Scientist: The target is an archaeal metallo-hydrolase with the MBL fold, possibly one domain of a larger protein, and the binder is a 92-residue minibinder.

Target: MDAQMEIFWLGHASFKIKMFSGRIIYLDPYNIKNGEENADIIVSSHSHGDHFSRSDIKKIWKDDTILLGPVSIADSLLKFDGQALEIGEEFAYKDFTIELFPAYTIKKGTHPKSNNWVGTIIESAGKSVYHAGDTERIPEMKELASRKITVALLPCGGTYTMDFEEATDAALDIQPEIVVPMHNWEKDLNPFRELMAKKDSKIKVEILTKKSLKI

Starting binder: MDAEQRVMREALLILIRYGAIDAFSVRREGPGYVVTIVQSPEPFNRVEEVYEEIGRVKSAENRRVMRRLAELILNGEYPPRAEIYFDPELYR

The two are predicted to dock like this:
Amino acid sequence: MDAQMEIFWLGHASFKIKMFSGRIIYLDPYNIKNGEENADIIVSSHSHGDHFSRSDIKKIWKDDTILLGPVSIADSLLKFDGQALEIGEEFAYKDFTIELFPAYTIKKGTHPKSNNWVGTIIESAGKSVYHAGDTERIPEMKELASRKITVALLPCGGTYTMDFEEATDAALDIQPEIVVPMHNWEKDLNPFRELMAKKDSKIKVEILTKKSLKI
Amino acid sequence: MDAEQRVMREALLILIRYGAIDAFSVRREGPGYVVTIVQSPEPFNRVEEVYEEIGRVKSAENRRVMRRLAELILNGEYPPRAEIYFDPELYR
């Protein structure tokens, strides 16, 4: 059976998603290796340099690449003639849709709600990927349980975003089929897997350091 | 997404399915909406099929809105990526 999407973790919060159609989506490209496939769509969650890297975007750029991001970073998008989206605004592209979702910190000061920064939801043919961006566990995540998220990509580094305990609690709120820890500042992720299994073994954990994920 | 956006979305998805546009987004602005489209680079010659598909929609009101939005996009001369203002109330 052919996968609808294949998800590659490029490190930190950076992901490449290859659609069944062959179309390529990058999320928060950072430290992109030379020779990576060119993007059809790039989505940047916010303006911090480890989520919006001009030099990395150029490595994957082609004439018809569309850069997307929240209206709150519209100035950064202008350099690439990018399209700003509001939270909840659907961008429909041929075989998939992209929608932005809130992402913010509550106790930490690095990503306040007032910045209107985002996570991203990509959906195609009944499969979906939620990239949470840089966020703490936020009340809106419970709304995602009804969206039937296939894969949730959750930050777990702890210093500026959720730690392992909070990220696994967020996964309980979201109820994805699969959770992928990201943005971990090189921490060992096996304790994340163990903690998630203890809290709810029905939520599968995939650690993508040396493999891709087909859904 | 409000009811008007859902009707507009139906028309825009038909345009994607038939190959007239590659992408769209819709946001409310004032009494209407800004529709952003990315046009297909290929010449489009299935206009009547689009109109027939829209004609199968049961609601006469929705058919009128969908038809006018499709006409605006299919008959206009736009750059490859364009913003189009549309007020569905004017066509109910």

Where is the site?

Colleague: It lies on the target's strands and loops around residues 81 to 94, with the binder's first strand running alongside. Every structure and binding effect here is a computed estimate, and none is measured. All mutations are in the binder, and each variant is compared with the running best, initially the starting design.

Scientist: How would binding shift with phenylalanine in place of Asp22?

Colleague: It is predicted to weaken greatly. This first-strand position keeps its backbone hydrogen bond to target Lys94, but a neutral ring cannot replace aspartate's salt bridge to that lysine, which probably explains the drop. Binder Ile16 also leaves target Ala92.

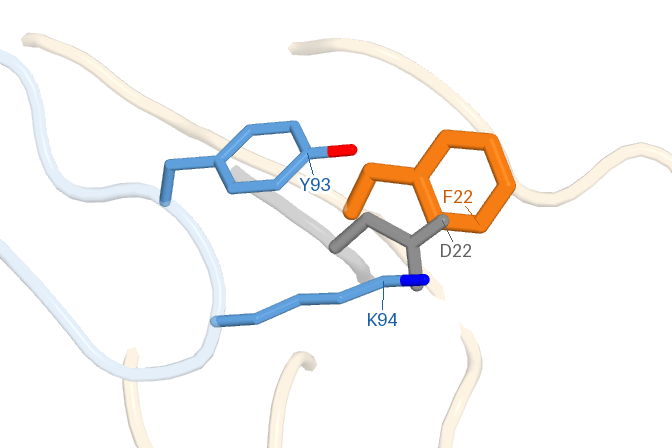
Phenylalanine in place of Asp22 near target Tyr93 and Lys94, with the old side chain gray, the new one orange and target residues blue. Only one of the repeated predictions is pictured each time, with dashes for its possible hydrogen bonds; the discussion ignores those that don't recur across predictions.

Scientist: Would aspartate in place of Ser25 strengthen the grip?

Colleague: No, the predicted grip is far weaker. The first-strand serine hydrogen-bonds to target Gln83 and Glu89 and rests against Phe91. With aspartate, the binder's placement becomes uncertain, plausibly because Glu89 repels the added negative charge.

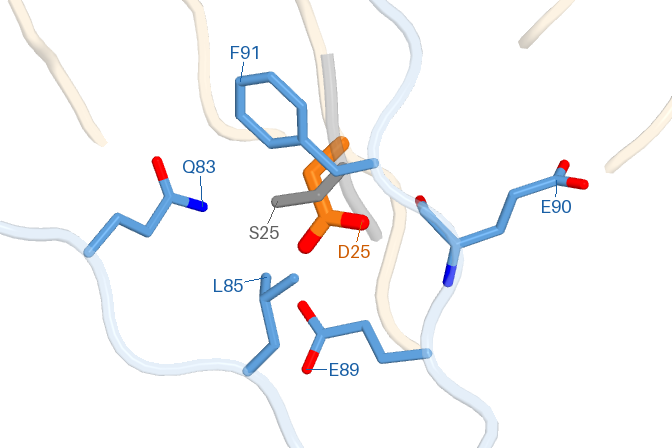
Aspartate in place of Ser25, near target Gln83, Glu89 and Phe91.

Scientist: With isoleucine in place of Arg81 and aspartate in place of Tyr91, is the binder stronger or weaker?

Colleague: Weaker, by prediction. Binder Arg81, on the third strand, forms a salt bridge with target Asp81 and a hydrogen bond to its backbone. Isoleucine only grazes target Gln83, which binder Thr36 stops touching. Binder loop position 91 has no lasting contact either way, but the mutations' effects cannot be separated.

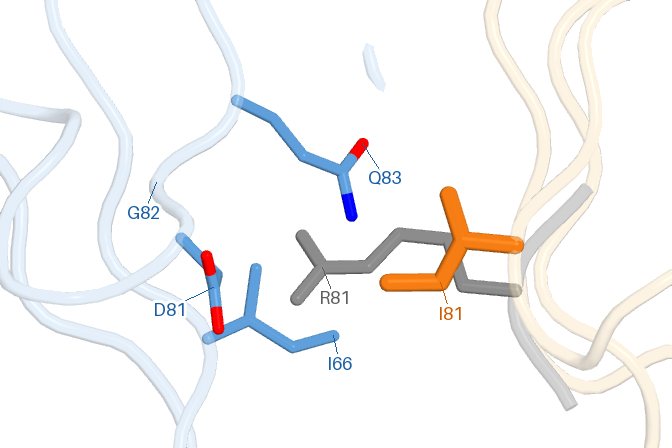
Isoleucine in place of Arg81, near target Asp81 and Gln83.

Scientist: What happens with leucine in place of Phe24?

Colleague: Binding would likely weaken sharply. Phe24, in the first strand, lies against target Ala92 and pairs with its backbone. Leucine leaves no reliable bound arrangement, so the larger, flat ring may help hold this strand in position.

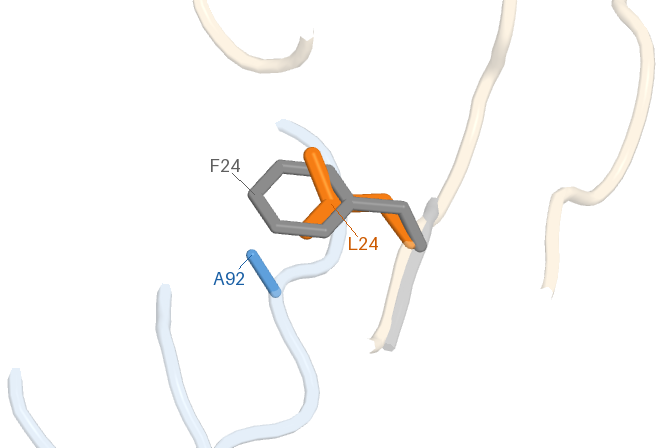
Leucine in place of Phe24, near target Ala92.

Scientist: Does tyrosine in place of Arg81 tighten binding?

Colleague: No, it is expected to loosen it. Tyrosine leans on target Gln83, but the bonds to target Asp81 disappear, as does binder Thr36's contact with Gln83. The ring seems a poor trade for arginine's charge and reach.

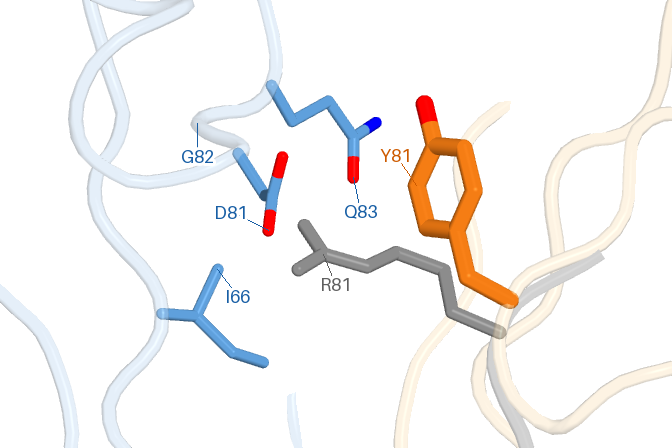
Tyrosine in place of Arg81, near target Asp81 and Gln83.

Scientist: Is the binder stronger or weaker with tyrosine in place of Arg27?

Colleague: Weaker, in the prediction. The first-strand arginine only brushes target Glu86 and Glu89. Tyrosine settles against Glu89 and binder Thr36 gains a hydrogen bond to target Gln83, while binder Arg9 lies less snugly against target Glu90. Removing positive charge beside glutamates may outweigh the gains.

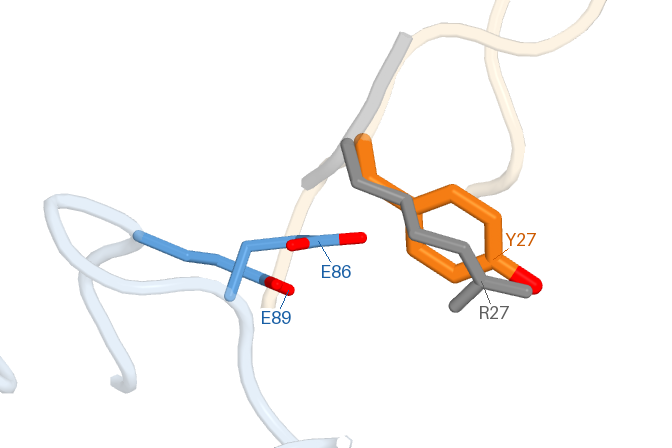
Tyrosine in place of Arg27, near target Glu86 and Glu89.

Scientist: How does binding respond to isoleucine in place of Met1 and leucine in place of Ala23?

Colleague: It would probably weaken greatly. Met1, at the chain's tip, skims target Glu90, and first-strand Ala23 nestles against target Phe91 and Tyr93. The variant has no dependable placement. Leucine may crowd those rings, though either mutation could be responsible.

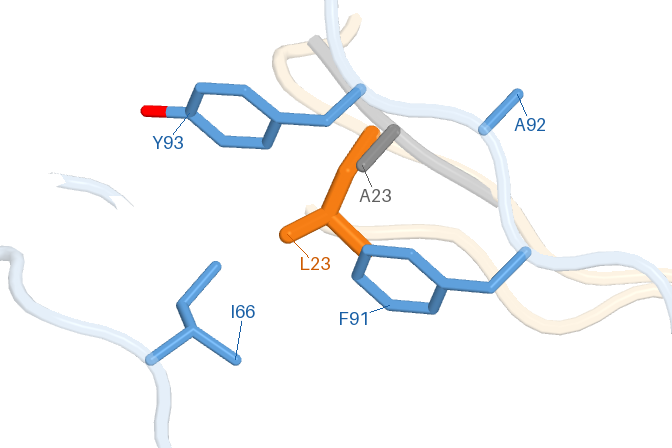
Leucine in place of Ala23, near target Phe91 and Tyr93.

Scientist: Would leucine in place of Ile16, with tyrosine in place of Arg81, strengthen the grip?

Colleague: No, the modelled grip is much weaker. On the first helix, leucine keeps isoleucine's contacts with target Ala92 and Lys94. Tyrosine again trades the bonds to target Asp81 for contact with Gln83. The contacts don't explain why the pair fares worse than tyrosine alone.

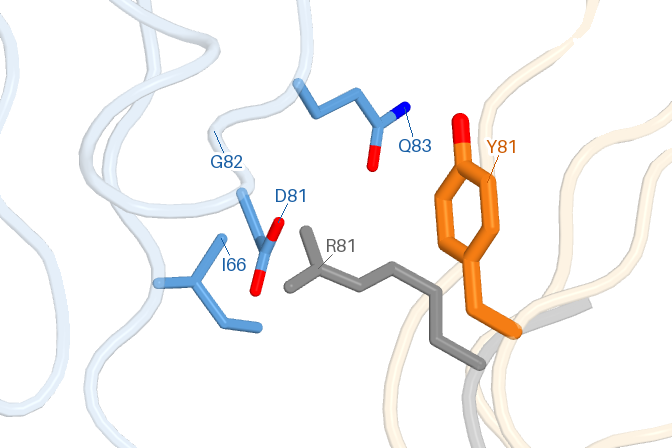
Tyrosine in place of Arg81 in the paired variant, near target Asp81 and Gln83.

Scientist: Which describes lysine in place of Leu90, stronger or weaker?

Colleague: Stronger, by prediction, and it becomes the running best. Neither side chain at this binder loop position stays in touch with the target, so the contacts offer no explanation.

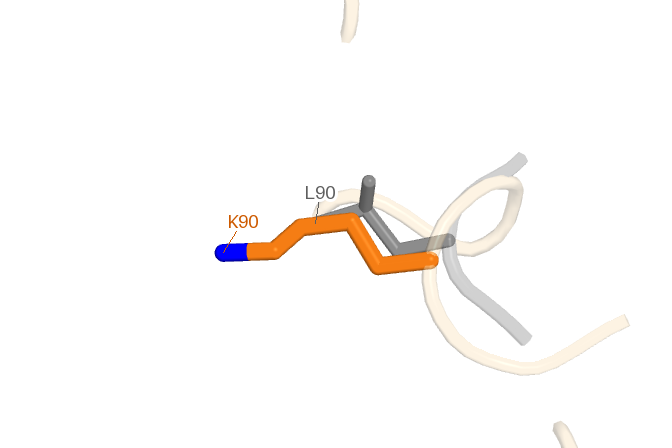
Lysine in place of Leu90, with no target residue close enough to draw.

Scientist: How would binding shift with just leucine in place of Ile16?

Colleague: It would probably stay about level, so the mutation is not kept. Leucine still touches target Lys94 but leaves Ala92, and binder Val38 loses contact with target Ile66. A similarly sized hydrophobic side chain appears tolerable.

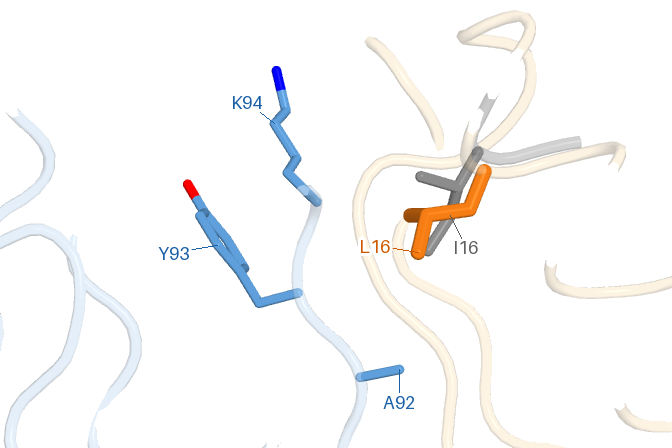
Leucine in place of Ile16, near target Ala92 and Lys94.

Scientist: Does alanine in place of Met1 improve the hold?

Colleague: No, the computed hold is far weaker. Methionine's faint touch on target Glu90 vanishes, which hardly accounts for so large a drop.

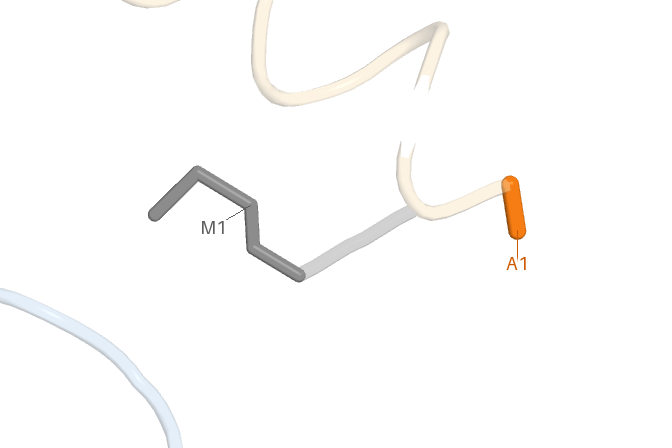
Alanine in place of Met1, with the old binder laid onto the new pose and no target residue close enough to draw.

Scientist: Now that the binder carries Lys90, is tyrosine in place of Arg27 stronger or weaker?

Colleague: Much weaker, as modelled. Tyrosine again meets target Glu89. Binder Thr36 gains its hydrogen bond to target Gln83 but loses close packing there, and binder Val38 leaves target Ile66. This acidic patch again seems to prefer arginine.

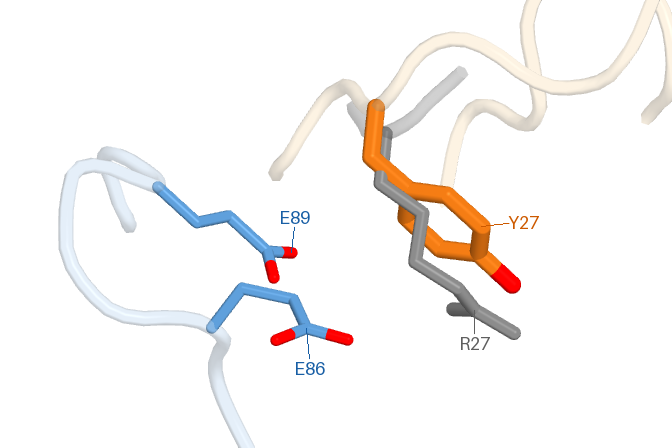
Tyrosine in place of Arg27 in the Lys90 binder, near target Glu86 and Glu89.

Scientist: What follows from valine in place of Ile16 and alanine in place of Val26?

Colleague: Binding would likely weaken. Valine keeps target Lys94 and loses Ala92, while first-strand position 26 still only grazes target Glu89 and Glu90. Leucine at 16 also loses Ala92 without a clear cost, so that loss is not a sufficient explanation, and neither mutation is isolated.

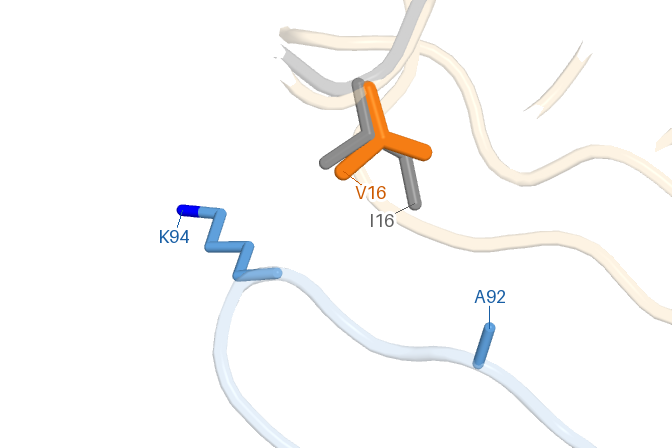
Valine in place of Ile16, near target Ala92 and Lys94.

Scientist: Would glycine in place of Ala23 strengthen the grip?

Colleague: Yes, it is predicted to, and it joins Lys90 in the running best. Glycine gives up alanine's fit against target Phe91 and Tyr93, only brushing Ala92 and Tyr93. However, binder Asp22 now meets target Tyr93, binder Val38 meets target Phe91, and binder Arg81 meets target Ile66. Removing the methyl group may let the surfaces settle closer.

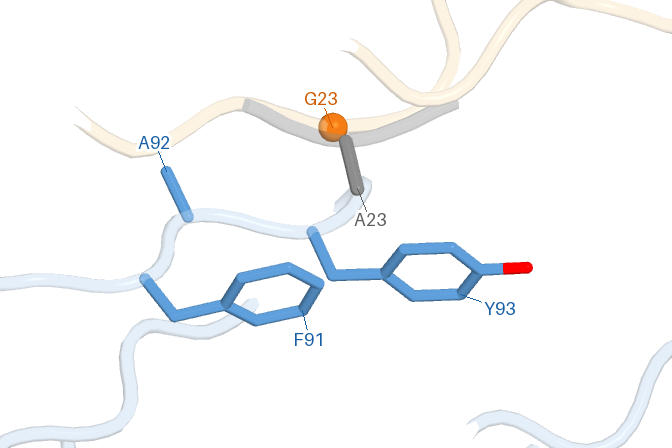
Glycine in place of Ala23, near target Phe91, Ala92 and Tyr93.

Scientist: Is tyrosine in place of Val26 stronger or weaker?

Colleague: Neither. Predicted binding is about equal, and valine stays. Both side chains merely skim target Glu89 and Glu90, so the extra bulk apparently finds little to engage. Binder Arg81 loses some contact with target Asp81.

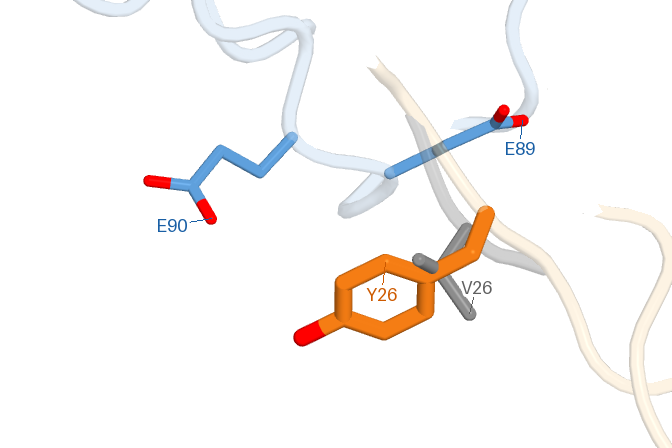
Tyrosine in place of Val26, near target Glu89 and Glu90.

Scientist: How would binding change with lysine in place of Phe24?

Colleague: It is expected to fall steeply. Lysine keeps the backbone pairing and contact with target Ala92, and even adds a salt bridge to target Glu90. The contacts don't explain the loss, but leucine's similar result suggests that the ring itself matters.

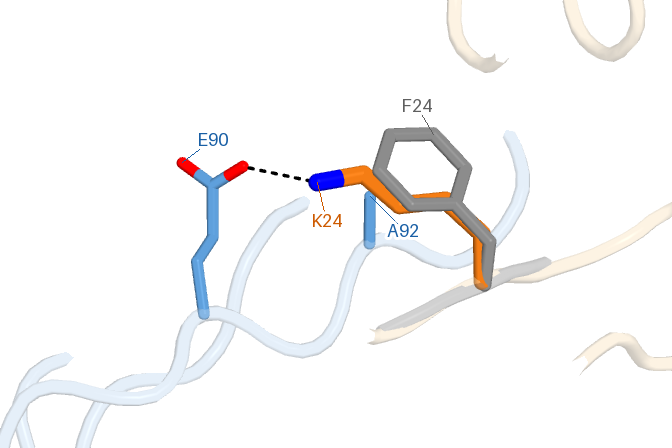
Lysine in place of Phe24, near target Glu90 and Ala92.

Scientist: Would tyrosine in place of Thr36, with arginine in place of Glu83, tighten binding?

Colleague: Yes, predicted binding strengthens, and both enter the running best. On the second strand, tyrosine keeps threonine's contact with target Gln83 and also reaches Phe91. On the third, arginine hydrogen-bonds to target Gln83, where glutamate had no lasting partner.

Nearby, binder Arg27 gains a salt bridge to target Glu86 and a hydrogen bond to the backbone of Ala84. Binder Arg81 shifts its hydrogen bond from the backbone of target Asp81 to that of Asp64, and binder Ser25 loses its bond to target Gln83. Aromatic coverage and added positive charge both plausibly help, but the credit cannot be divided.

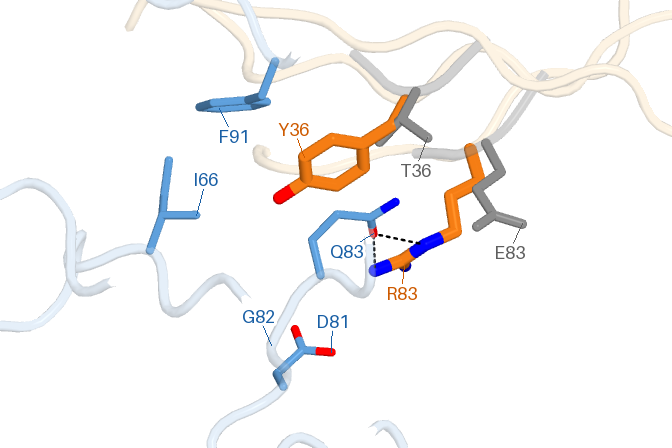
Tyrosine in place of Thr36 and arginine in place of Glu83, near target Gln83 and Phe91.

Scientist: With proline in place of Asp22 and alanine in place of Ser25, is the binder stronger or weaker?

Colleague: Weaker, by prediction. Proline keeps contact with target Tyr93 and Lys94, including the backbone bond, but loses the salt bridge. Alanine retains target Phe91 but cannot hydrogen-bond to Glu89, and binder Arg81 leaves target Ile66. Either polar loss could matter.

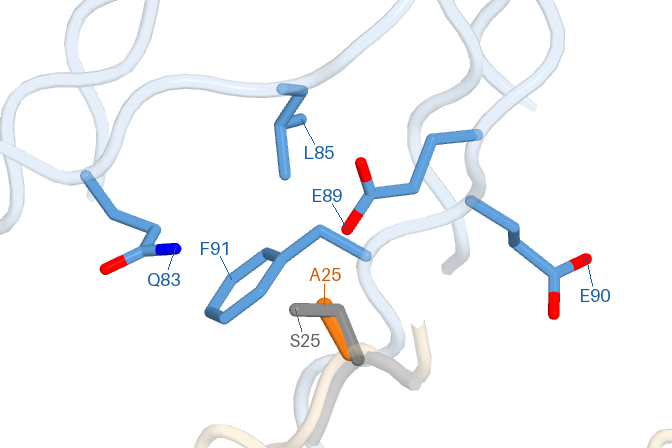
Alanine in place of Ser25, near target Glu89 and Phe91.

Scientist: Which design is best overall?

Colleague: The one carrying Gly23, Tyr36, Arg83 and Lys90. It is predicted to bind far better than the start, with a confidently modelled interface.

Final binder: MDAEQRVMREALLILIRYGAIDGFSVRREGPGYVVYIVQSPEPFNRVEEVYEEIGRVKSAENRRVMRRLAELILNGEYPPRARIYFDPEKYR

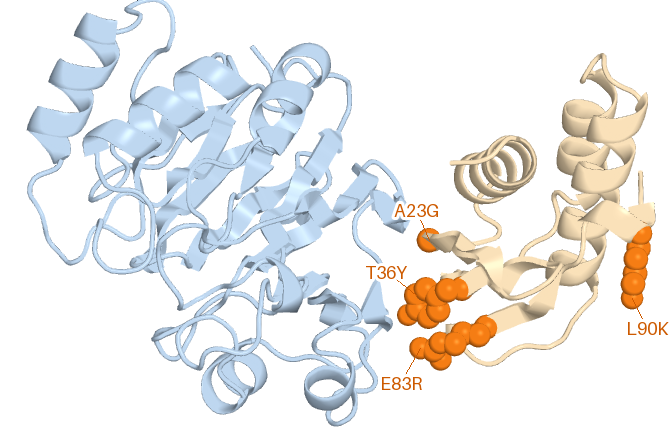
The final complex, with the target pale blue, the binder pale orange and side chains that differ from the start as orange spheres.

Scientist: What does this target want from a binder?

Colleague: The predictions favor a strand paired with the backbone of target Ala92 and Lys94. Along that binder strand, they favor aspartate at 22 for target Lys94, glycine at 23, phenylalanine at 24, and serine's small hydroxyl at 25 for target Glu89. Binder Ile16, Tyr36 and Val38 supply hydrophobic contact around target Ala92, Phe91 and Ile66.

Arginines suit the acidic, polar surroundings. Binder Arg9 faces target Glu90, binder Arg27 faces target Glu86 and Glu89, binder Arg81 reaches the backbone of target Asp64 and Thr65, and binder Arg83 meets target Gln83. Binder Met1 and Lys90 are favored for reasons the contacts don't show.

The predictions argue against removing the charge at binder positions 22, 27 or 81, replacing the ring at 24, placing an acid at 25 and, less certainly, adding bulk at 23.